# Shaping a minibinder against a MoaD/ThiS family protein

The starting design is a helical minibinder of 83 residues that rests its first two helices, and the loop between them, against a MoaD/ThiS family protein from an unclassified Phenylobacterium. All structures here are computed models of target and binder, and all binding outcomes are predictions drawn from them, not measurements.

Target sequence: MTSDSVDLAEPPRARAGAIARVLFFGRLADLFGRSMSVIIPAEGCAVSDLRIRIAATVEGGAEALGQPGVRVAVDQLMACGDPWVSPGQDVAFLPAFSGG

Starting design: PPPSPSFSPEELERLIRLVRRSMGEWFDEEGISVKDLSPRFLLNLIADFLQEQGQSWPAIRRRLRENGLSEEIVEYLRRRLAQ

Predicted starting complex, target first:
Amino acid sequence: MTSDSVDLAEPPRARAGAIARVLFFGRLADLFGRSMSVIIPAEGCAVSDLRIRIAATVEGGAEALGQPGVRVAVDQLMACGDPWVSPGQDVAFLPAFSGG
Amino acid sequence: PPPSPSFSPEELERLIRLVRRSMGEWFDEEGISVKDLSPRFLLNLIADFLQEQGQSWPAIRRRLRENGLSEEIVEYLRRRLAQ
């Protein structure tokens, strides 16, 4: 029997289904919708890489996600810096607390 | 990662009330329903909000305890914010 899952080094989409669920709140949801599923590497990626993938889906996406005060949470923990995101985790982007 | 704290139904109700009192304008302005967020998310959100408002950890701790959140929940936040 040769059903070893490590035989293939090609894109994991067909085999692993590595997905991060991304949630958008407030004015960010107006641009991106309330949620999306984003294909990510099987080992995960940094939130900065995830931003790039998300930004490519909508004109102006990079500017919106990069605004000062936009916050990110990974599995409901507000994060500082550039946290790691693993497949199956939820990532939430929230608008700044201060009003415009 | 540390385990999520448990919330009694009464603690959850008090947390939601605190969040609405403290951040209600932001929820209204952004069109976000508090009910769409889990208790763990709300706890971390209010802590971050209060820190951004300039409150020290002792002040945040006091507010959480005064609003009926258990010492277990407060200790969870202390550990998270110390990182």

The target offers a largely nonpolar surface formed by strand residues F25, A73, A92 and L94 and loop residues M78, P95 and F97. The binder's F41 sits over the strands, while its M23, W26, L45, D48, F49 and E52 gather around target F97. Polar contacts border this surface: binder E30 pairs with target R27, binder E52 with target R71, and binder S38, R40 and N44 hydrogen-bond to the target loop at D75 and Q76.

Each step mutates the working design, meaning the best one so far, and is judged against it.

## The helix faces and the R27 edge

Step 1 changes L to V at position 45, in helix 2, and Q to H at position 55, in a loop. L45 lies against target M78 and F97, while Q55 makes no lasting contact. Predicted binding is improved, and both mutations enter the working design. V45 keeps the same partners and H55 stays off the target. The shorter side chain may fit more comfortably between the proteins, although the pairing leaves the credit uncertain.

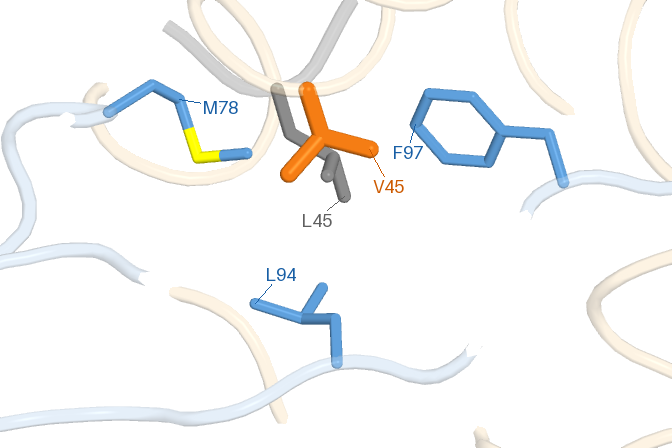
L to V at position 45 beside target M78, L94 and F97, with the old side chain gray, the new one orange and target residues blue. Here and below, any dashes link polar atoms that lie close in one sampled model; only those that persist from model to model count as bonds in the text.

Step 2 changes E to Q at position 30, in helix 1. E30 forms a salt bridge with target R27, hydrogen-bonds to its backbone and rests on target P95. The variant is predicted to bind far worse and is dropped. Its model yields no reliable placement on the target. Glutamine has nearly the shape of glutamate but no charge, which suggests that the negative charge helps anchor the binder.

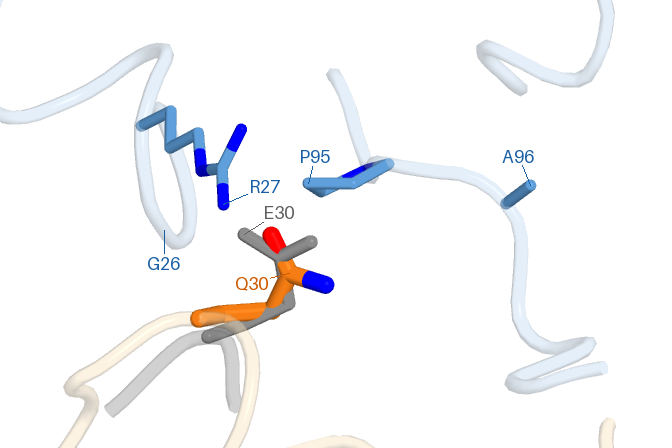
E to Q at position 30, with target G26, R27, P95 and A96.

Step 3 changes V to L at position 45, against target M78 and F97, and I to D at position 73, a helix 4 site with no stable target contact. This pair underperforms in silico and is not kept. L45 meets the same partners, but binder F41 leaves target F25 and binder R40 loses its bond to the D75 backbone. The result agrees with a preference for valine, though a charge replacing isoleucine could also disturb the binder's own packing.

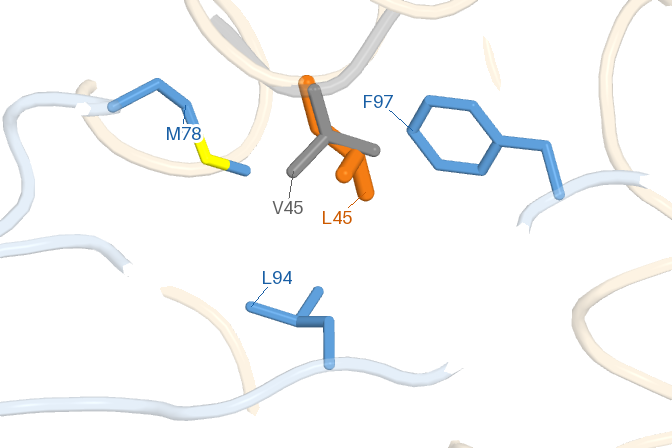
V to L at position 45, with target M78, L94 and F97.

Step 4 changes F to Y at position 41, in helix 2, where the ring covers target F25, A73, Q76, A92 and L94. The predicted effect is strongly negative, so phenylalanine stays. Y41 no longer reaches F25 or L94, and binder W26 also parts from L94. The added hydroxyl needs room and a hydrogen-bond partner, and this mostly nonpolar patch probably accommodates it poorly.

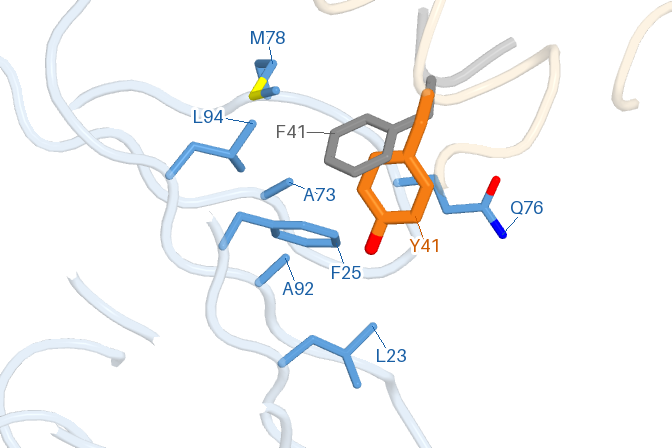
F to Y at position 41, with target L23, F25, A73, Q76, M78, A92 and L94.

Step 5 combines E to Q at position 30 with R to I at position 40. E30 holds target R27 and P95, and R40, in helix 2, hydrogen-bonds to the backbone of target D75. Predicted binding is greatly reduced, and neither mutation is retained. The complex has no dependable pose. Since the mutation at 30 does this by itself, the step reveals little about isoleucine at 40.

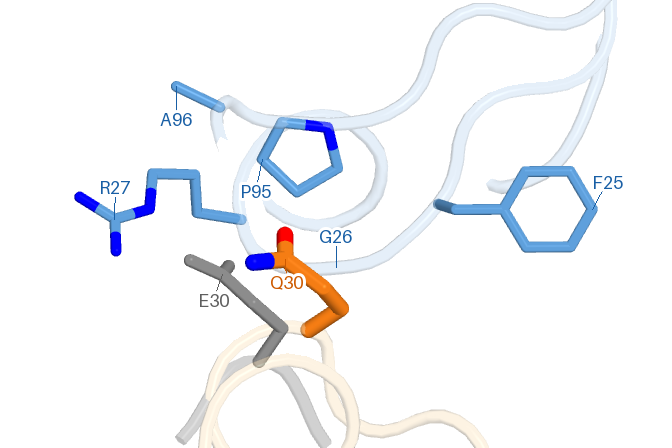
E to Q at position 30, laid onto the earlier design's pose, with target F25, G26, R27, P95 and A96.

## Helix 2 and the surface around F97

Step 6 changes D to F at position 48, in helix 2. In the working design, D48 makes a salt bridge with target R71 and lies against M78 and F97. The variant outperforms in silico and becomes the working design. F48 packs against all of those residues, and binder N44 gains contact with target L77. An aromatic ring likely suits the methionine and phenylalanine better than a carboxylate does, and it can also lie along an arginine. Here, giving up a salt bridge appears to be worth the nonpolar packing.

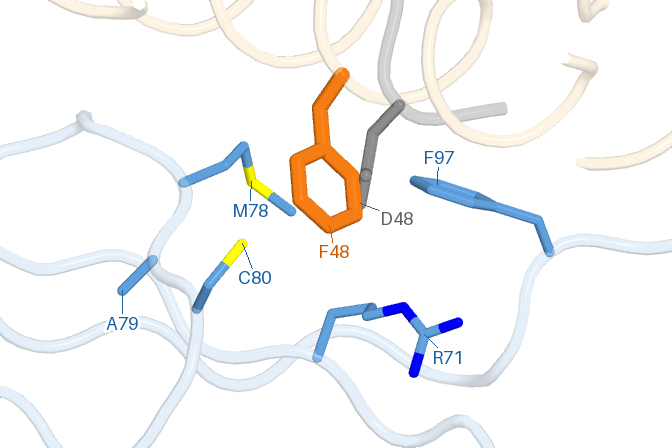
D to F at position 48, with target R71, M78, A79, C80 and F97.

Step 7 changes E to F at position 29, in helix 1, and R to Y at position 40. E29 only grazes target S98, whereas R40 rests on target Q76 and hydrogen-bonds to it and to the D75 backbone. The pair is predicted to bind much worse and is set aside. F29 merely brushes target R27, Y40 hardly meets Q76, and binder N44 loses its bond to the Q76 backbone. A loosened hold on that loop is a plausible cause, but either mutation could contribute.

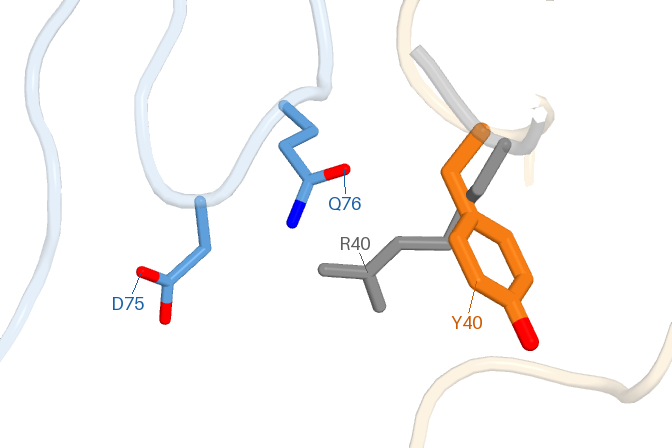
R to Y at position 40, with target D75 and Q76.

Step 8 changes V to A at position 45 and F to Y at position 49, two helix 2 residues that touch target F97. The predicted effect is large and negative, and both are discarded. A45 scarcely reaches the target, while Y49 stays on F97. Binder F41 moves from target F25 and A92 toward M78, and R40 loses its D75 bond. Alanine may be too small to support the packing, though the new hydroxyl at 49 may share the blame.

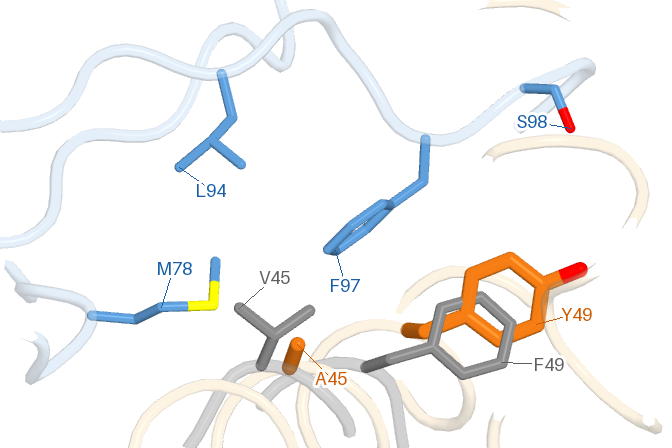
V to A at position 45 and F to Y at position 49, with target M78, L94, F97 and S98.

## The polar rim and the strand surface

Step 9 tests E to Q at position 30, the partner of target R27 and P95, now with F48 present. Predicted binding is sharply reduced, so glutamate remains. Again the model settles on no trustworthy pose. The ring at 48 apparently cannot make up for the missing charge.

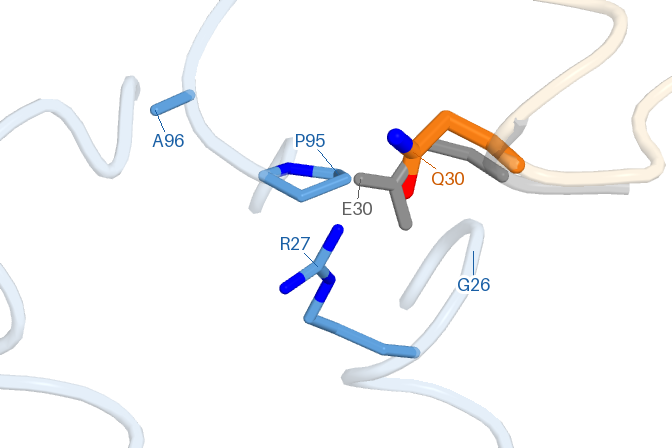
E to Q at position 30, laid onto the earlier design's pose, with target G26, R27, P95 and A96.

Step 10 changes F to L at position 41 and E to F at position 52, in helix 2. F41 spans the strand surface, and E52 forms a salt bridge with target R71 while touching F97. The variant underperforms badly in silico and goes no further. L41 retains only target Q76. F52 lies on target F97, S98 and G100 but cannot form the salt bridge. Its new packing seems insufficient to offset the losses, whose separate costs are unknown.

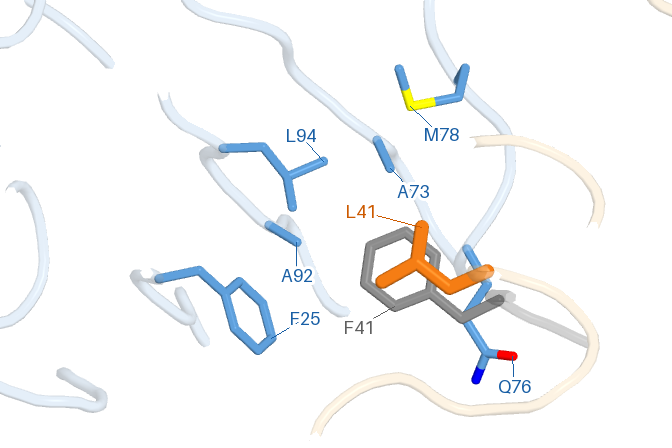
F to L at position 41, with target F25, A73, Q76, M78, A92 and L94.

Step 11 changes N to L at position 44, in helix 2, and F to H at position 48. N44 bonds to the backbone of target Q76 and touches L77, while F48 covers target R71, M78 and F97. The predicted effect is strongly negative, and the working design stands. The binder adopts a different pose, with L44 on target M78 and H48 against L94 and F97, bonded to the P95 backbone. Leucine's side chain cannot hydrogen-bond and histidine is more polar than phenylalanine, so either could have unsettled the original arrangement.

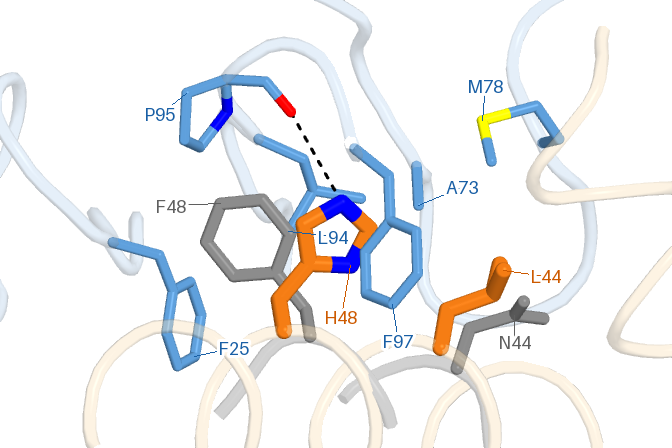
N to L at position 44 and F to H at position 48, with the old binder laid onto the new pose and target F25, A73, M78, L94, P95 and F97 drawn.

Step 12 changes E to G at position 29 and Q to T at position 53, in helix 2. The old residues only skim target S98 and G100, respectively. This variant is predicted to bind far worse and is dropped. No convincing pose emerges, which such faint contacts do not explain. Glycine and threonine both favor helices less than the residues they replace, so the binder's own structure may suffer.

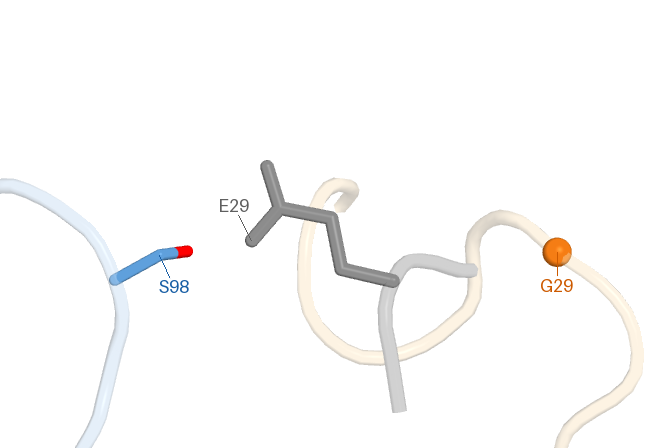
E to G at position 29, laid onto the earlier design's pose, with target S98.

Step 13 changes E to W at position 30, replacing the side chain that pairs with target R27 and rests on P95. Predicted binding is greatly reduced, and the mutation is not kept. The model cannot place the binder with confidence. A bulky ring and a similarly sized amide give the same result here, pointing to the lost carboxylate as the common cause.

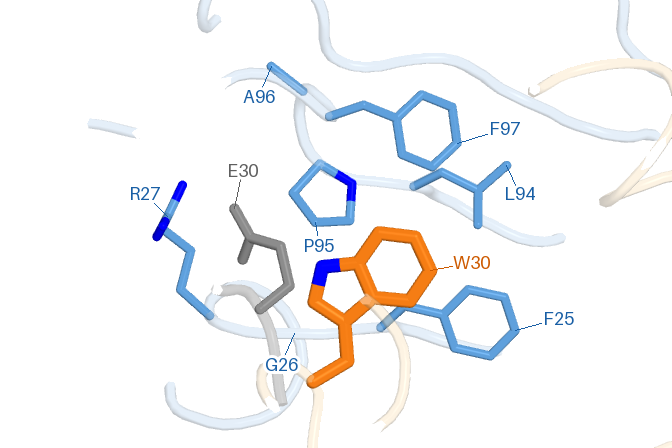
E to W at position 30, with target F25, G26, R27, L94, P95, A96 and F97.

## Around the Q76 loop and its neighboring strands

Step 14 changes Y to M at position 76, in helix 4, where the tyrosine lightly touches target L77. Predicted binding is essentially unchanged, and the working design keeps tyrosine. M76 has no persistent target contact, and binder R40 loses its bond to the D75 backbone. Neither the tyrosine's contact nor that bond appears essential.

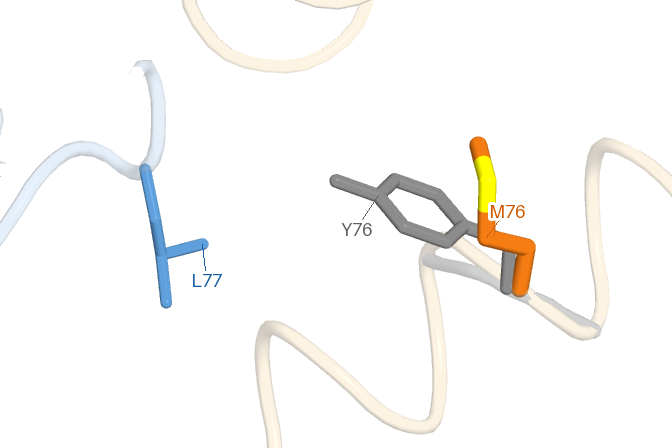
Y to M at binder position 76, with target L77.

Step 15 changes L to F at position 37, in the loop before helix 2, and R to V at position 80, in helix 4. L37 rests on target F25, while R80 touches target L77 and bonds to the M78 backbone. The pair is predicted to bind better, and both mutations are carried forward. F37 reaches target L94 as well as F25. V80 stays on L77 without the hydrogen bond, and binder N44 leaves L77. Wider coverage of the nonpolar strands is a likely benefit, but valine may also suit L77, and neither mutation is tested alone.

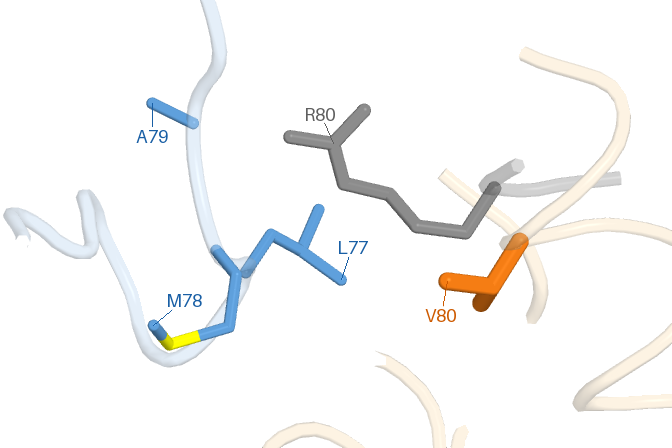
R to V at position 80, with target L77, M78 and A79.

Step 16 changes P to L at position 2, which has no regular target contact, and N to Q at position 44, which bonds to the backbone of target Q76. The predicted effect is about neutral, so neither is adopted. L2 remains off the target. The longer Q44 keeps the bond, adds another to the M78 backbone and packs on L77 and M78. Meanwhile binder W26 loses target L94 and its P95 backbone bond, and R40 loses its bond to Q76. The gains and losses may cancel.

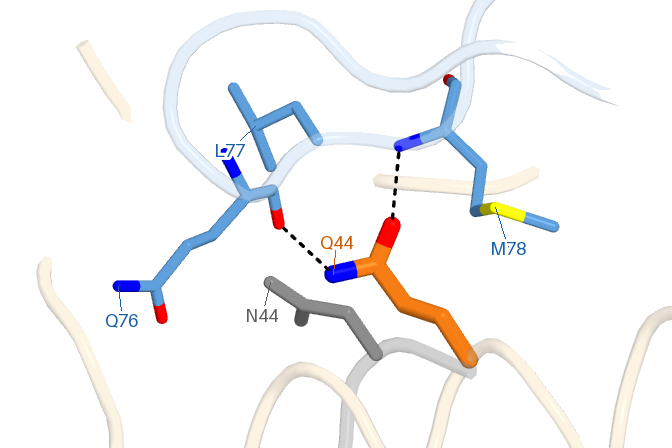
N to Q at position 44, with target Q76, L77 and M78.

Step 17 changes F to L at position 41, this time alone, removing the ring from target F25, A73, Q76, A92 and L94. The variant underperforms in silico and is set aside. L41 contacts only Q76, and binder W26 loses L94 and its P95 bond, although binder N44 picks up target L77 and M78. Leucine is nonpolar but probably too small to span this patch. Together with the tyrosine result, this suggests that both size and chemistry matter at 41.

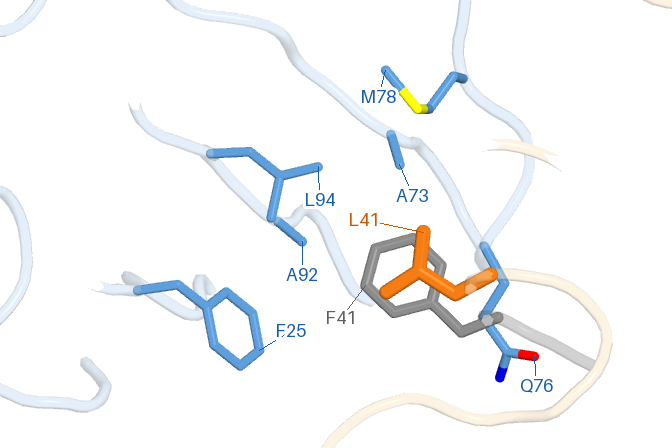
F to L at position 41, with target F25, A73, Q76, M78, A92 and L94.

Step 18 changes only N to Q at position 44, the residue bonded to the backbone of target Q76. Predicted binding stays about level, and asparagine is retained. The exchange seen in step 16 recurs, with Q44 gaining target L77 and M78 while binder W26 and R40 give up contacts. A residue can evidently make more contacts without improving the interface as a whole.

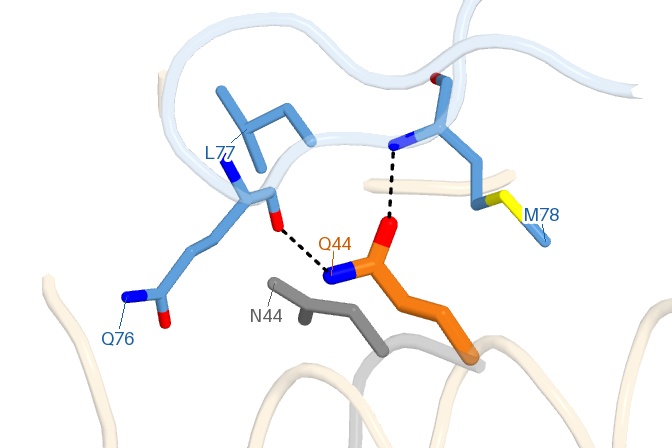
N to Q at position 44, with target Q76, L77 and M78.

## What the target asks of a binder

The best design overall comes from step 15 and differs from the start by F37, V45, F48, H55 and V80. It is predicted to bind far better than the starting design, and its interface is modeled with confidence.

Final design: PPPSPSFSPEELERLIRLVRRSMGEWFDEEGISVKDFSPRFLLNVIAFFLQEQGHSWPAIRRRLRENGLSEEIVEYLRRVLAQ

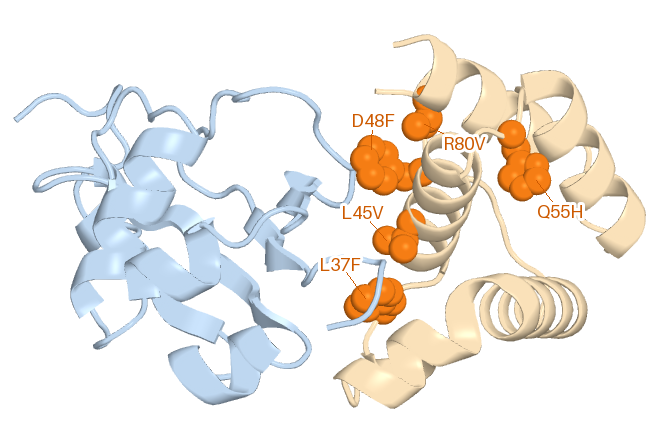
The whole final complex, with the target pale blue, the binder pale orange and side chains that differ from the start as orange spheres.

The predictions favor a nonpolar center bordered by specific polar contacts. The clearest preferences in the binder are glutamate at 30, facing target R27, phenylalanine at 41, over the strands, and phenylalanine rather than aspartate at 48, against target R71, M78 and F97. Valine at 45 and 80 and phenylalanine at 37 are also favored, though always in combination with other mutations. Binder M23 and W26 help enclose target F97 but remain untested.

At the rim, the models accept either asparagine or glutamine at binder position 44 for bonding to the target backbone, and they tentatively support keeping R40 and E52. They argue against removing the charge at 30 and against tyrosine or leucine at 41. With less certainty, they also disfavor alanine at 45 and helix-weakening residues, even at positions that hardly meet the target.